The target was the GpW protein from Alphaproteobacteria, with the sequence: MPTETEKKQARLDQAEQALHDLLTGEQVVRVEYDGDMQEYTRTTEHRLRAYIQELKIDLGLVVKKARSRRVLF

The starting binder was a nanobody (VHH) of 121 residues: QVQLVESGGGLVQAGGSLRLSCAASGFTFSTYLAAWYRQAPGKEREWVAAITSSGSYPRYADSVKGRFTISRDNAKNTVYLQMNSLKPEDTAVYYCNVLDVLPYGGLEEYWGQGTQVTVSA

Predicted starting complex, target first:
């Protein structure tokens, strides 16, 4: 049984592979997201990048940055 | 200042092997996707191999599958391309490429200067 961390790592790996496929010429890529399939194209690539960053934060690979903006509780 | 420096290129006979390295400085490699591209004279730059930030999922162009192996050592901030069974068609300048996804949907892309690989018949 994969651990929660191993599941999140696999999702990050899948999402990174999908991003690279888009950048190297694929028109549509698909990523599994909690049992659902999510499609991305070059026009929605920014959503895939946001998902990747969310996964990195969840895995502790980067910190969620608090900038000079309002912090929500 | 981010730098990617490729090394390990050279002249080799067909059937031989070379190992390319791409050393990074100026940022942490452990959060980025890395890839190798190549460009032969008069041709468009083409993708060769990519590896996810974890190092667990390499991918290859069809033309190099079974002959090339991409890997990474995140502790050393270095990406490698082991090239075996080289063919004259592999002659090209090989470039290291890094993609790092940043907060707020940002994306940074970096390229090295390239290293020449020449495969003689």
């Amino acid at each position: 049984m994969p651990t929660e961390t191993e599941k999140k790592q696999a999702r990050l790996d899948q999402a990174e592979q999908a991003l690279h496929d888009l950048l190297t010429g694929e028109q549509v890529v698909r990523v599994e997201y909690d049992g659902d399939m999510q499609e991305y194209t070059r026009t929605t690539e920014h959503r895939l990048r946001a998902y990747i960053q969310e996964l990195k934060i969840d895995l502790g690979l980067v910190v969620k940055k608090a900038r000079s903006r309002r912090v929500l509780f | 200042q981010v730098q990617l420096v490729e090394s390990g290129g050279g002249l080799v006979q067909a059937g031989g092997s070379l190992r390319l390295s791409c050393a990074a400085s100026g940022f942490t490699f452990s959060t980025y996707l890395a890839a190798w591209y190549r460009q032969a004279p008069g041709k468009e730059r083409e993708w060769v191999a990519a590896i996810t930030s974890s190092g667990s999922y390499p991918r290859y162009a069809d033309s190099v599958k079974g002959r090339f192996t991409i890997s990474r050592d995140n502790a050393k901030n270095t990406v490698y391309l082991q090239m075996n069974s080289l063919k004259p068609e592999d002659t090209a300048v090989y470039y290291c490429n890094v993609l790092d996804v940043l907060p707020y949907g940002g994306l940074e892309e970096y390229w090295g200067q390239g290293t020449q690989v020449t495969v003689s018949a």

Residues are numbered sequentially along each chain, not by an antibody scheme. In the starting model, the binder's CDR2 faced a polar helical surface formed by target D13, E16, Q17, H20 and D21. CDR3 lay against target L23, R49, I52, Q53 and K56. All structures and effects described here were computed, and none was measured in the laboratory.

## Step 1: Y110F

In this binder, Y110F was predicted to boost binding, and the variant became the running best. The substitution removed a hydroxyl from a CDR3 ring that had no steady target contact in either form. Elsewhere, binder L107 gained packing against target L23, while binder T52, V101 and P103 lost interactions with target E16, K56 and Q53, respectively. These changes did not clearly explain the gain.

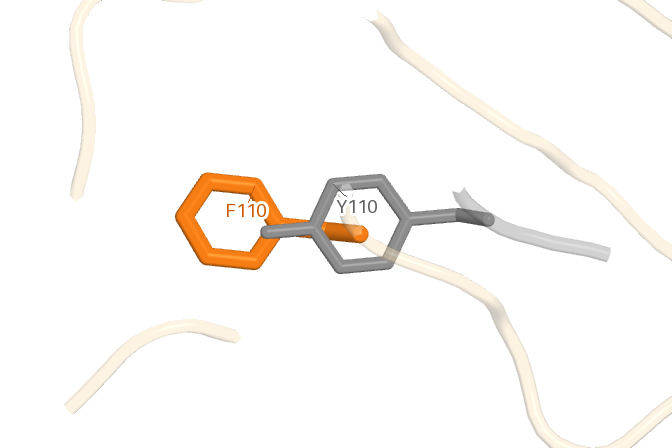
Y110F, with the old side chain in gray and the new in orange; target residues, blue in close-ups, lie too far away to be drawn. Throughout, dashed lines are the polar contacts of just the one model drawn; some don't hold up in repeat predictions, and the text doesn't count them.

## Step 2: T52N, Y57D, L107F

Carrying T52N, Y57D and L107F, the binder was predicted to bind far worse than the running best. No reliable complex emerged. Binder T52 had hydrogen-bonded to target D13, Y57 had rested on target D13 and Q17, and L107 on target L23 and R49. An aspartate beside D13 may have been repelled, although its effect was not isolated.

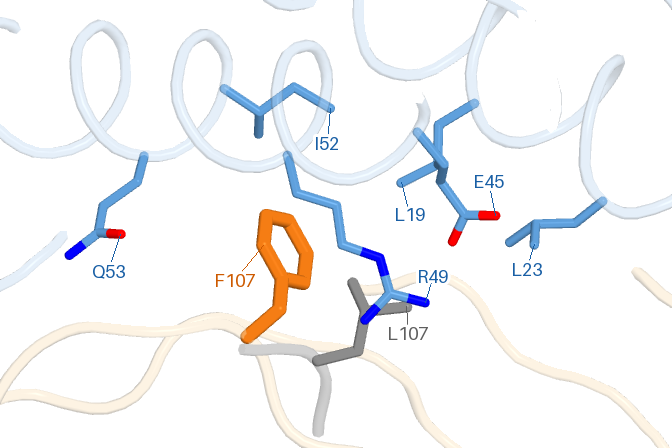
L107F among target L19, L23, R49 and I52.

## Step 3: P103E

Predicted binding after P103E was about the same, and the substitution was not kept. The CDR3 proline had only grazed target Q53, whereas the glutamate lay against target K65 and formed a backbone-to-backbone hydrogen bond with K64. Binder R59 gained a hydrogen bond to target H20, and binder T52 lost its packing against target Q17. New contacts thus brought no net advantage.

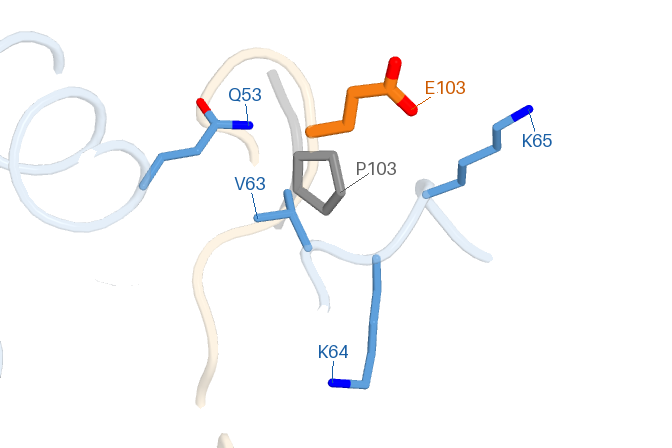
P103E beside target Q53, V63, K64 and K65.

## Step 4: S53Y, S54K, Y104V

Together, S53Y, S54K and Y104V greatly reduced predicted binding, and the binder could not be placed reliably. The CDR2 serines had hydrogen-bonded to target E16 and D13, respectively, and Y104 in CDR3 had contacted target L72. Small hydroxyl side chains suit closely approaching carboxylates, so the bulkier replacements may have crowded this surface.

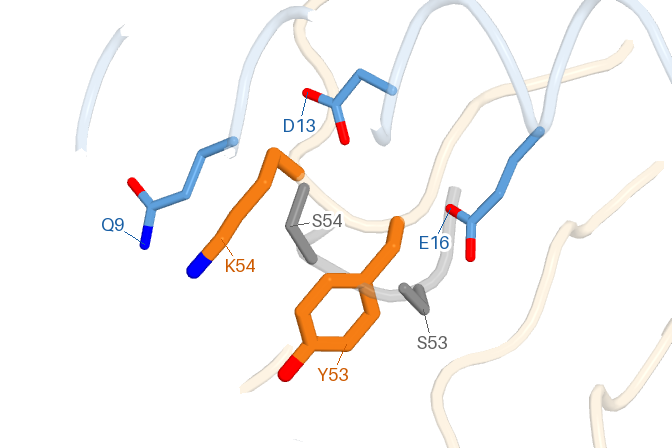
S53Y and S54K with target Q9, D13 and E16.

## Step 5: T52S, S54T, V101I

With T52S, S54T and V101I, the binder was expected to bind far worse than the running best. Its position became uncertain. Binder T52 and S54 had hydrogen-bonded to target D13, and binder V101 had fitted against target R49 and I52. Each substitution preserved the chemistry while adding or removing a carbon, which suggested that exact shape mattered at one or more of these sites.

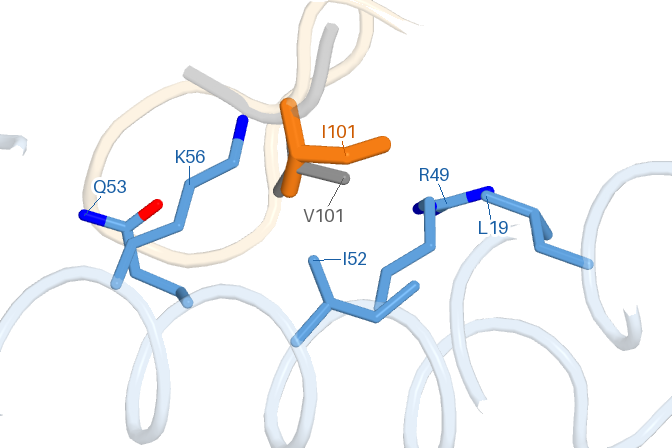
V101I near target R49, I52, Q53 and K56.

## Step 6: L33F, S53G, L102I

Computed binding after L33F, S53G and L102I was much weaker, with no dependable arrangement of the complex. L33 in CDR1 had lain against target E16 and H20, while L102 in CDR3 had merely brushed target Q53. Glycine removed the S53 hydroxyl that bonded to target E16, a plausible but unproven contributor to the loss.

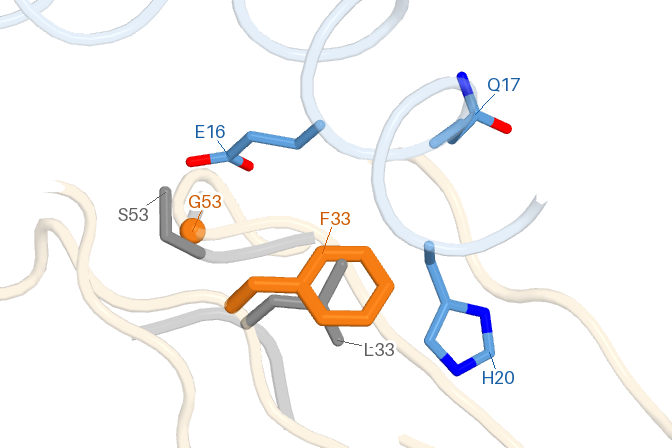
L33F and S53G with target E16, Q17 and H20.

## Step 7: T52F

In this binder, T52F alone sharply reduced predicted binding and left the binding mode unresolved. The threonine had hydrogen-bonded to target D13 while nestling against D13 and Q17. Phenylalanine cannot make that bond, and its ring was probably too large for a position so close to the helix.

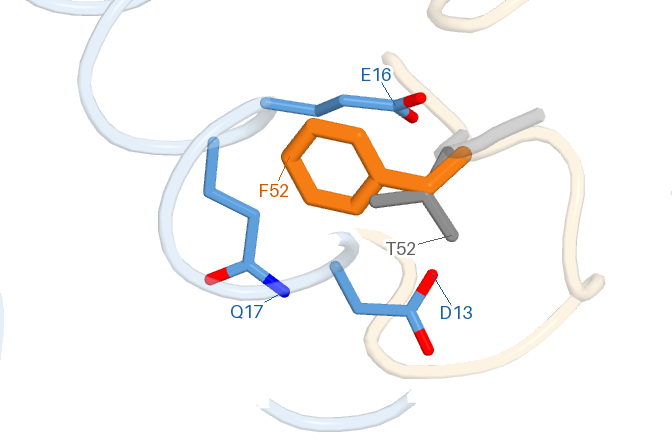
T52F superimposed on the earlier pose, with target D13, E16 and Q17.

## Step 8: D100E, Y104F, G106N

Carrying D100E, Y104F and G106N in CDR3, the binder was modelled as binding far worse than the running best. Previously, D100 had formed a salt bridge with target K56, Y104 had met target L72, and G106 had skimmed target R49. Losing glycine's flexibility might have strained the loop, but without a trustworthy structure the cause remained open.

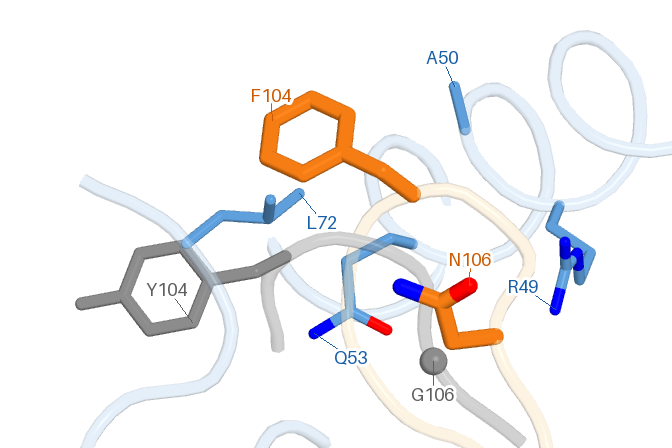
Y104F and G106N overlaid on the earlier pose, with target R49, A50, Q53 and L72.

## Step 9: L33Q, V101N, P103T

Binding after L33Q, V101N and P103T was predicted to be weaker. Binder Q33 hydrogen-bonded to the backbone of target E16 but gave up leucine's packing against H20, and neither N101 nor T103 held a steady contact. The binder shifted, bringing its R59 and L99 against target H20, while its Y37 lost a hydrogen bond to H20 and its T52 disengaged from target D13. Polar amides appeared to be poor replacements for the aliphatic side chains.

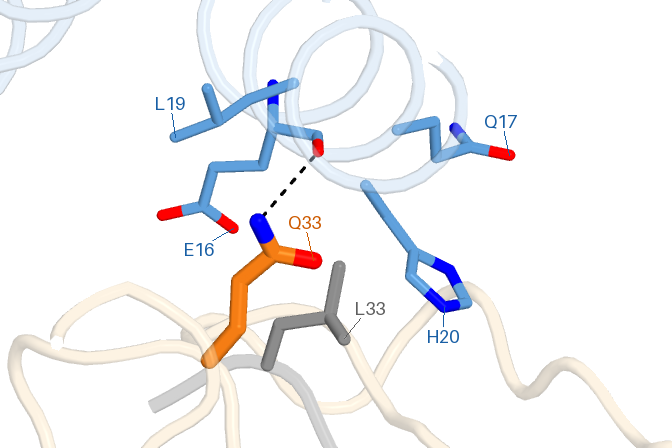
L33Q beside target E16, Q17, L19 and H20.

## Step 10: S56R, Y57K, R59H

In this binder, S56R, Y57K and R59H boosted predicted binding, and all three CDR2 substitutions were carried forward. S56 had scarcely reached target D13, whereas R56 extended to target Q9. K57 preserved tyrosine's packing against target D13 and Q17, and H59 exchanged arginine's salt bridge with target D21 for a hydrogen bond to Q17. Binder V101 also gained packing and a backbone hydrogen bond with target Q53. Positive charge near the acidic D13 may have helped, but no substitution could be credited individually.

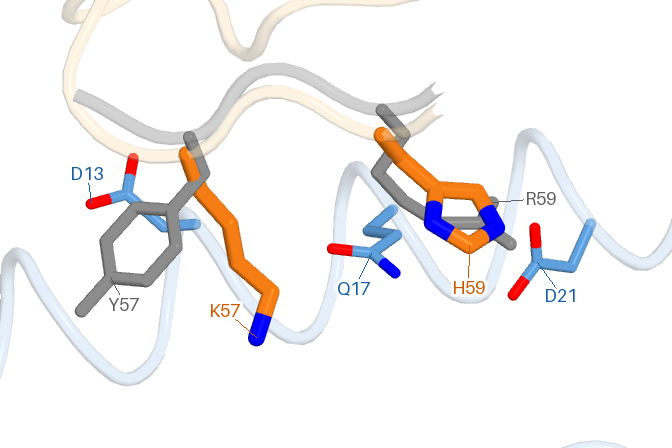
Y57K and R59H with target D13, Q17 and D21.

## Step 11: L33D, S53R, D100Q

Bearing L33D, S53R and D100Q, the binder was predicted to bind far worse than the running best. No convincing complex was obtained. The substitutions put an acid where leucine had contacted target E16 and H20, replaced the serine bonded to E16, and neutralized the salt-bridge partner of target K56. Repulsion and crowding around E16 offered a possible explanation.

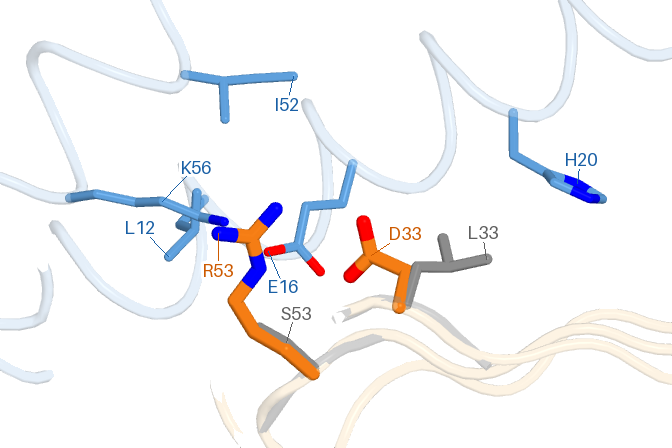
L33D and S53R placed on the earlier pose, with target E16, H20 and K56.

## Step 12: T52K, K57Q, G105V

Modelled binding after T52K, K57Q and G105V was much weaker. The binder adopted a different pose, in which its residues 52 and 57 left target D13 and only brushed T24. V105 made no steady contact, whereas the glycine backbone had hydrogen-bonded to target R49. Even lysine, complementary in charge to the acidic patch, did not preserve the contacts of position 52 in this combination.

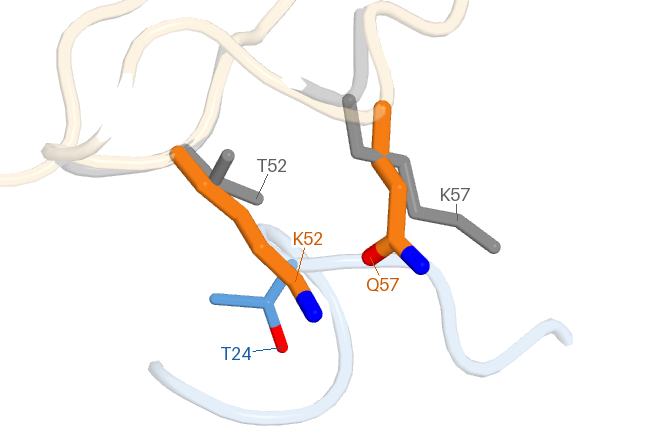
T52K and K57Q near target T24, with the old binder superimposed on the new pose.

## Step 13: S54Y, L102I, P103A

Together, S54Y, L102I and P103A did not appreciably alter predicted binding and were not retained. The pose nevertheless differed. Binder Y54 lay against target Q17 and D21 instead of bonding to D13. The backbone hydrogen bond of binder residue 102 moved from target Q53 to Y40, with added packing against T44, and binder A103 grazed target R47. The similar outcome therefore said little about tolerance within the original interface.

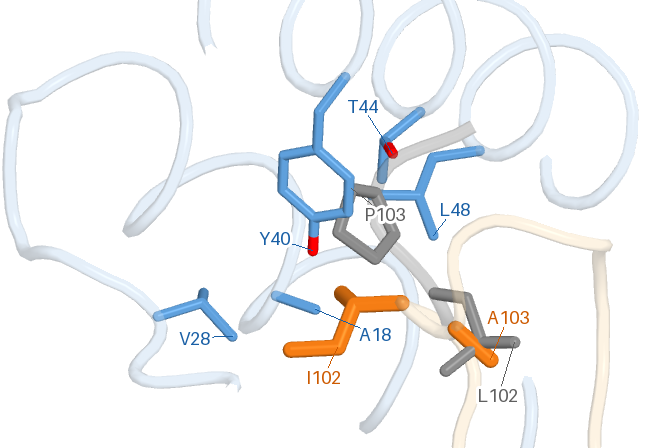
L102I and P103A near target Y40, T44 and L48, with the old binder overlaid on the new pose.

## Step 14: S54D, L102D, L107E

Carrying S54D, L102D and L107E, the binder was expected to bind far worse than the running best, and its placement was unreliable. S54 had bonded to target D13, the L102 backbone had bonded to target Q53, and L107 had leaned on target L23 and R49. Carboxylates probably suited neither the acidic D13 nor the nonpolar L23.

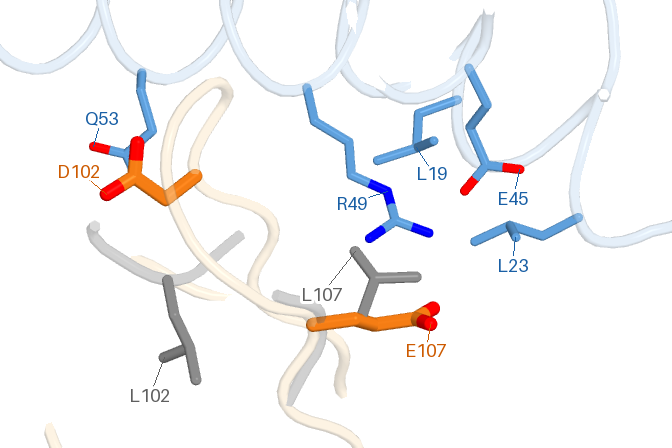
L107E and L102D set onto the earlier pose, with target L23, E45, R49 and Q53.

## Step 15: L33F, G106M, L107V

Predicted binding after L33F, G106M and L107V was weaker. Binder F33 kept leucine's contacts with target E16 and H20, and M106 made only glancing contact with target R67 and S68. The shorter V107 retained target R49 but no longer reached L23, while binder V101 lost its interactions with target Q53. Looser CDR3 packing may have accounted for the decline.

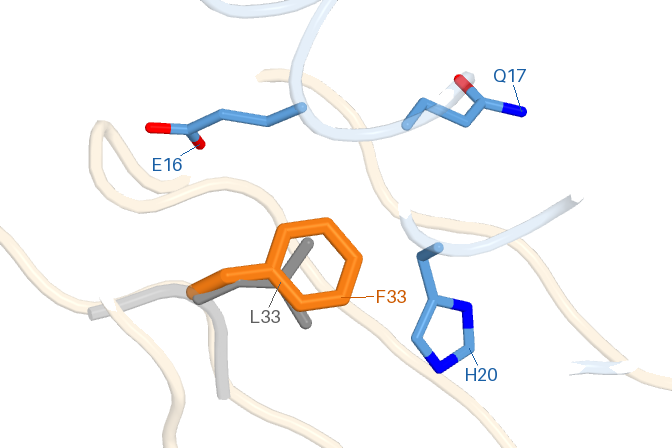
L33F next to target E16, Q17 and H20.

## Step 16: L33I, D100Q, E109R

In this binder, L33I, D100Q and E109R were predicted to boost binding, giving a new running best. I33 kept contact with target E16 but not H20. Q100 traded the salt bridge with target K56 for a hydrogen bond to the backbone of K64, and R109 lightly touched target L23, where glutamate had made no steady contact. Binder L102 and E108 now rested against target K65, and E108 bonded to the backbone of target A66. Engaging this loop may have outweighed the lost contacts. Because D100Q also appeared in step 11, the loss there probably depended on the accompanying substitutions.

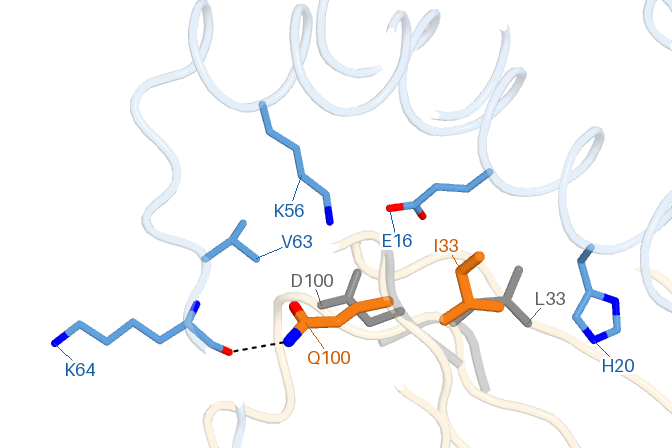
L33I and D100Q with target E16, H20, K56 and K64.

## The resulting design

The best design combined Y110F, S56R, Y57K, R59H, L33I, D100Q and E109R. It had a confidently modelled interface and was predicted to bind far better than the starting nanobody.

Its sequence was: QVQLVESGGGLVQAGGSLRLSCAASGFTFSTYIAAWYRQAPGKEREWVAAITSSGRKPHYADSVKGRFTISRDNAKNTVYLQMNSLKPEDTAVYYCNVLQVLPYGGLERFWGQGTQVTVSA

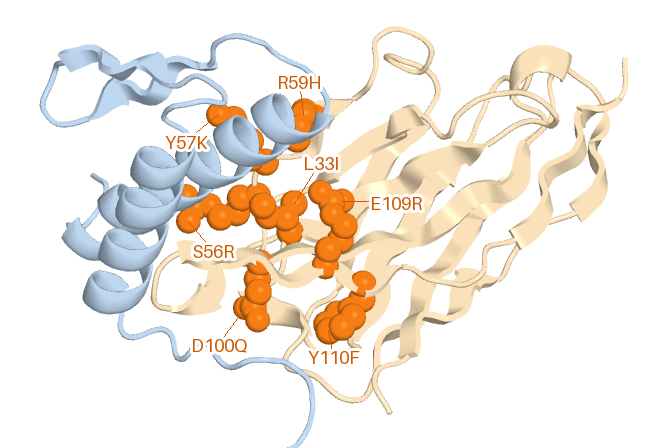
The final complex, with the target in pale blue, the binder in pale orange and the substituted side chains as orange spheres.

Against target D13 and E16, the predictions favored the small hydroxyl side chains of binder T52, S53 and S54, flanked by the basic R56 and K57, with H59 meeting target Q17, H20 and D21. An aliphatic binder residue 33 covered target E16, and framework W47 and A50 covered target H20. In CDR3, they favored nonpolar V101 and L107 against the patch around target L23, R49 and I52, with G105 bonding to R49 through its backbone. Binder Q100, L102, E108 and F110 engaged the target loop from K64 to A66.

The clearest change to avoid was a bulky ring at binder position 52. On the less direct evidence of combined substitutions, the predictions also disfavored replacing binder S53, placing acids opposite target D13 or E16, making binder residue 101 polar, and shortening or charging binder L107.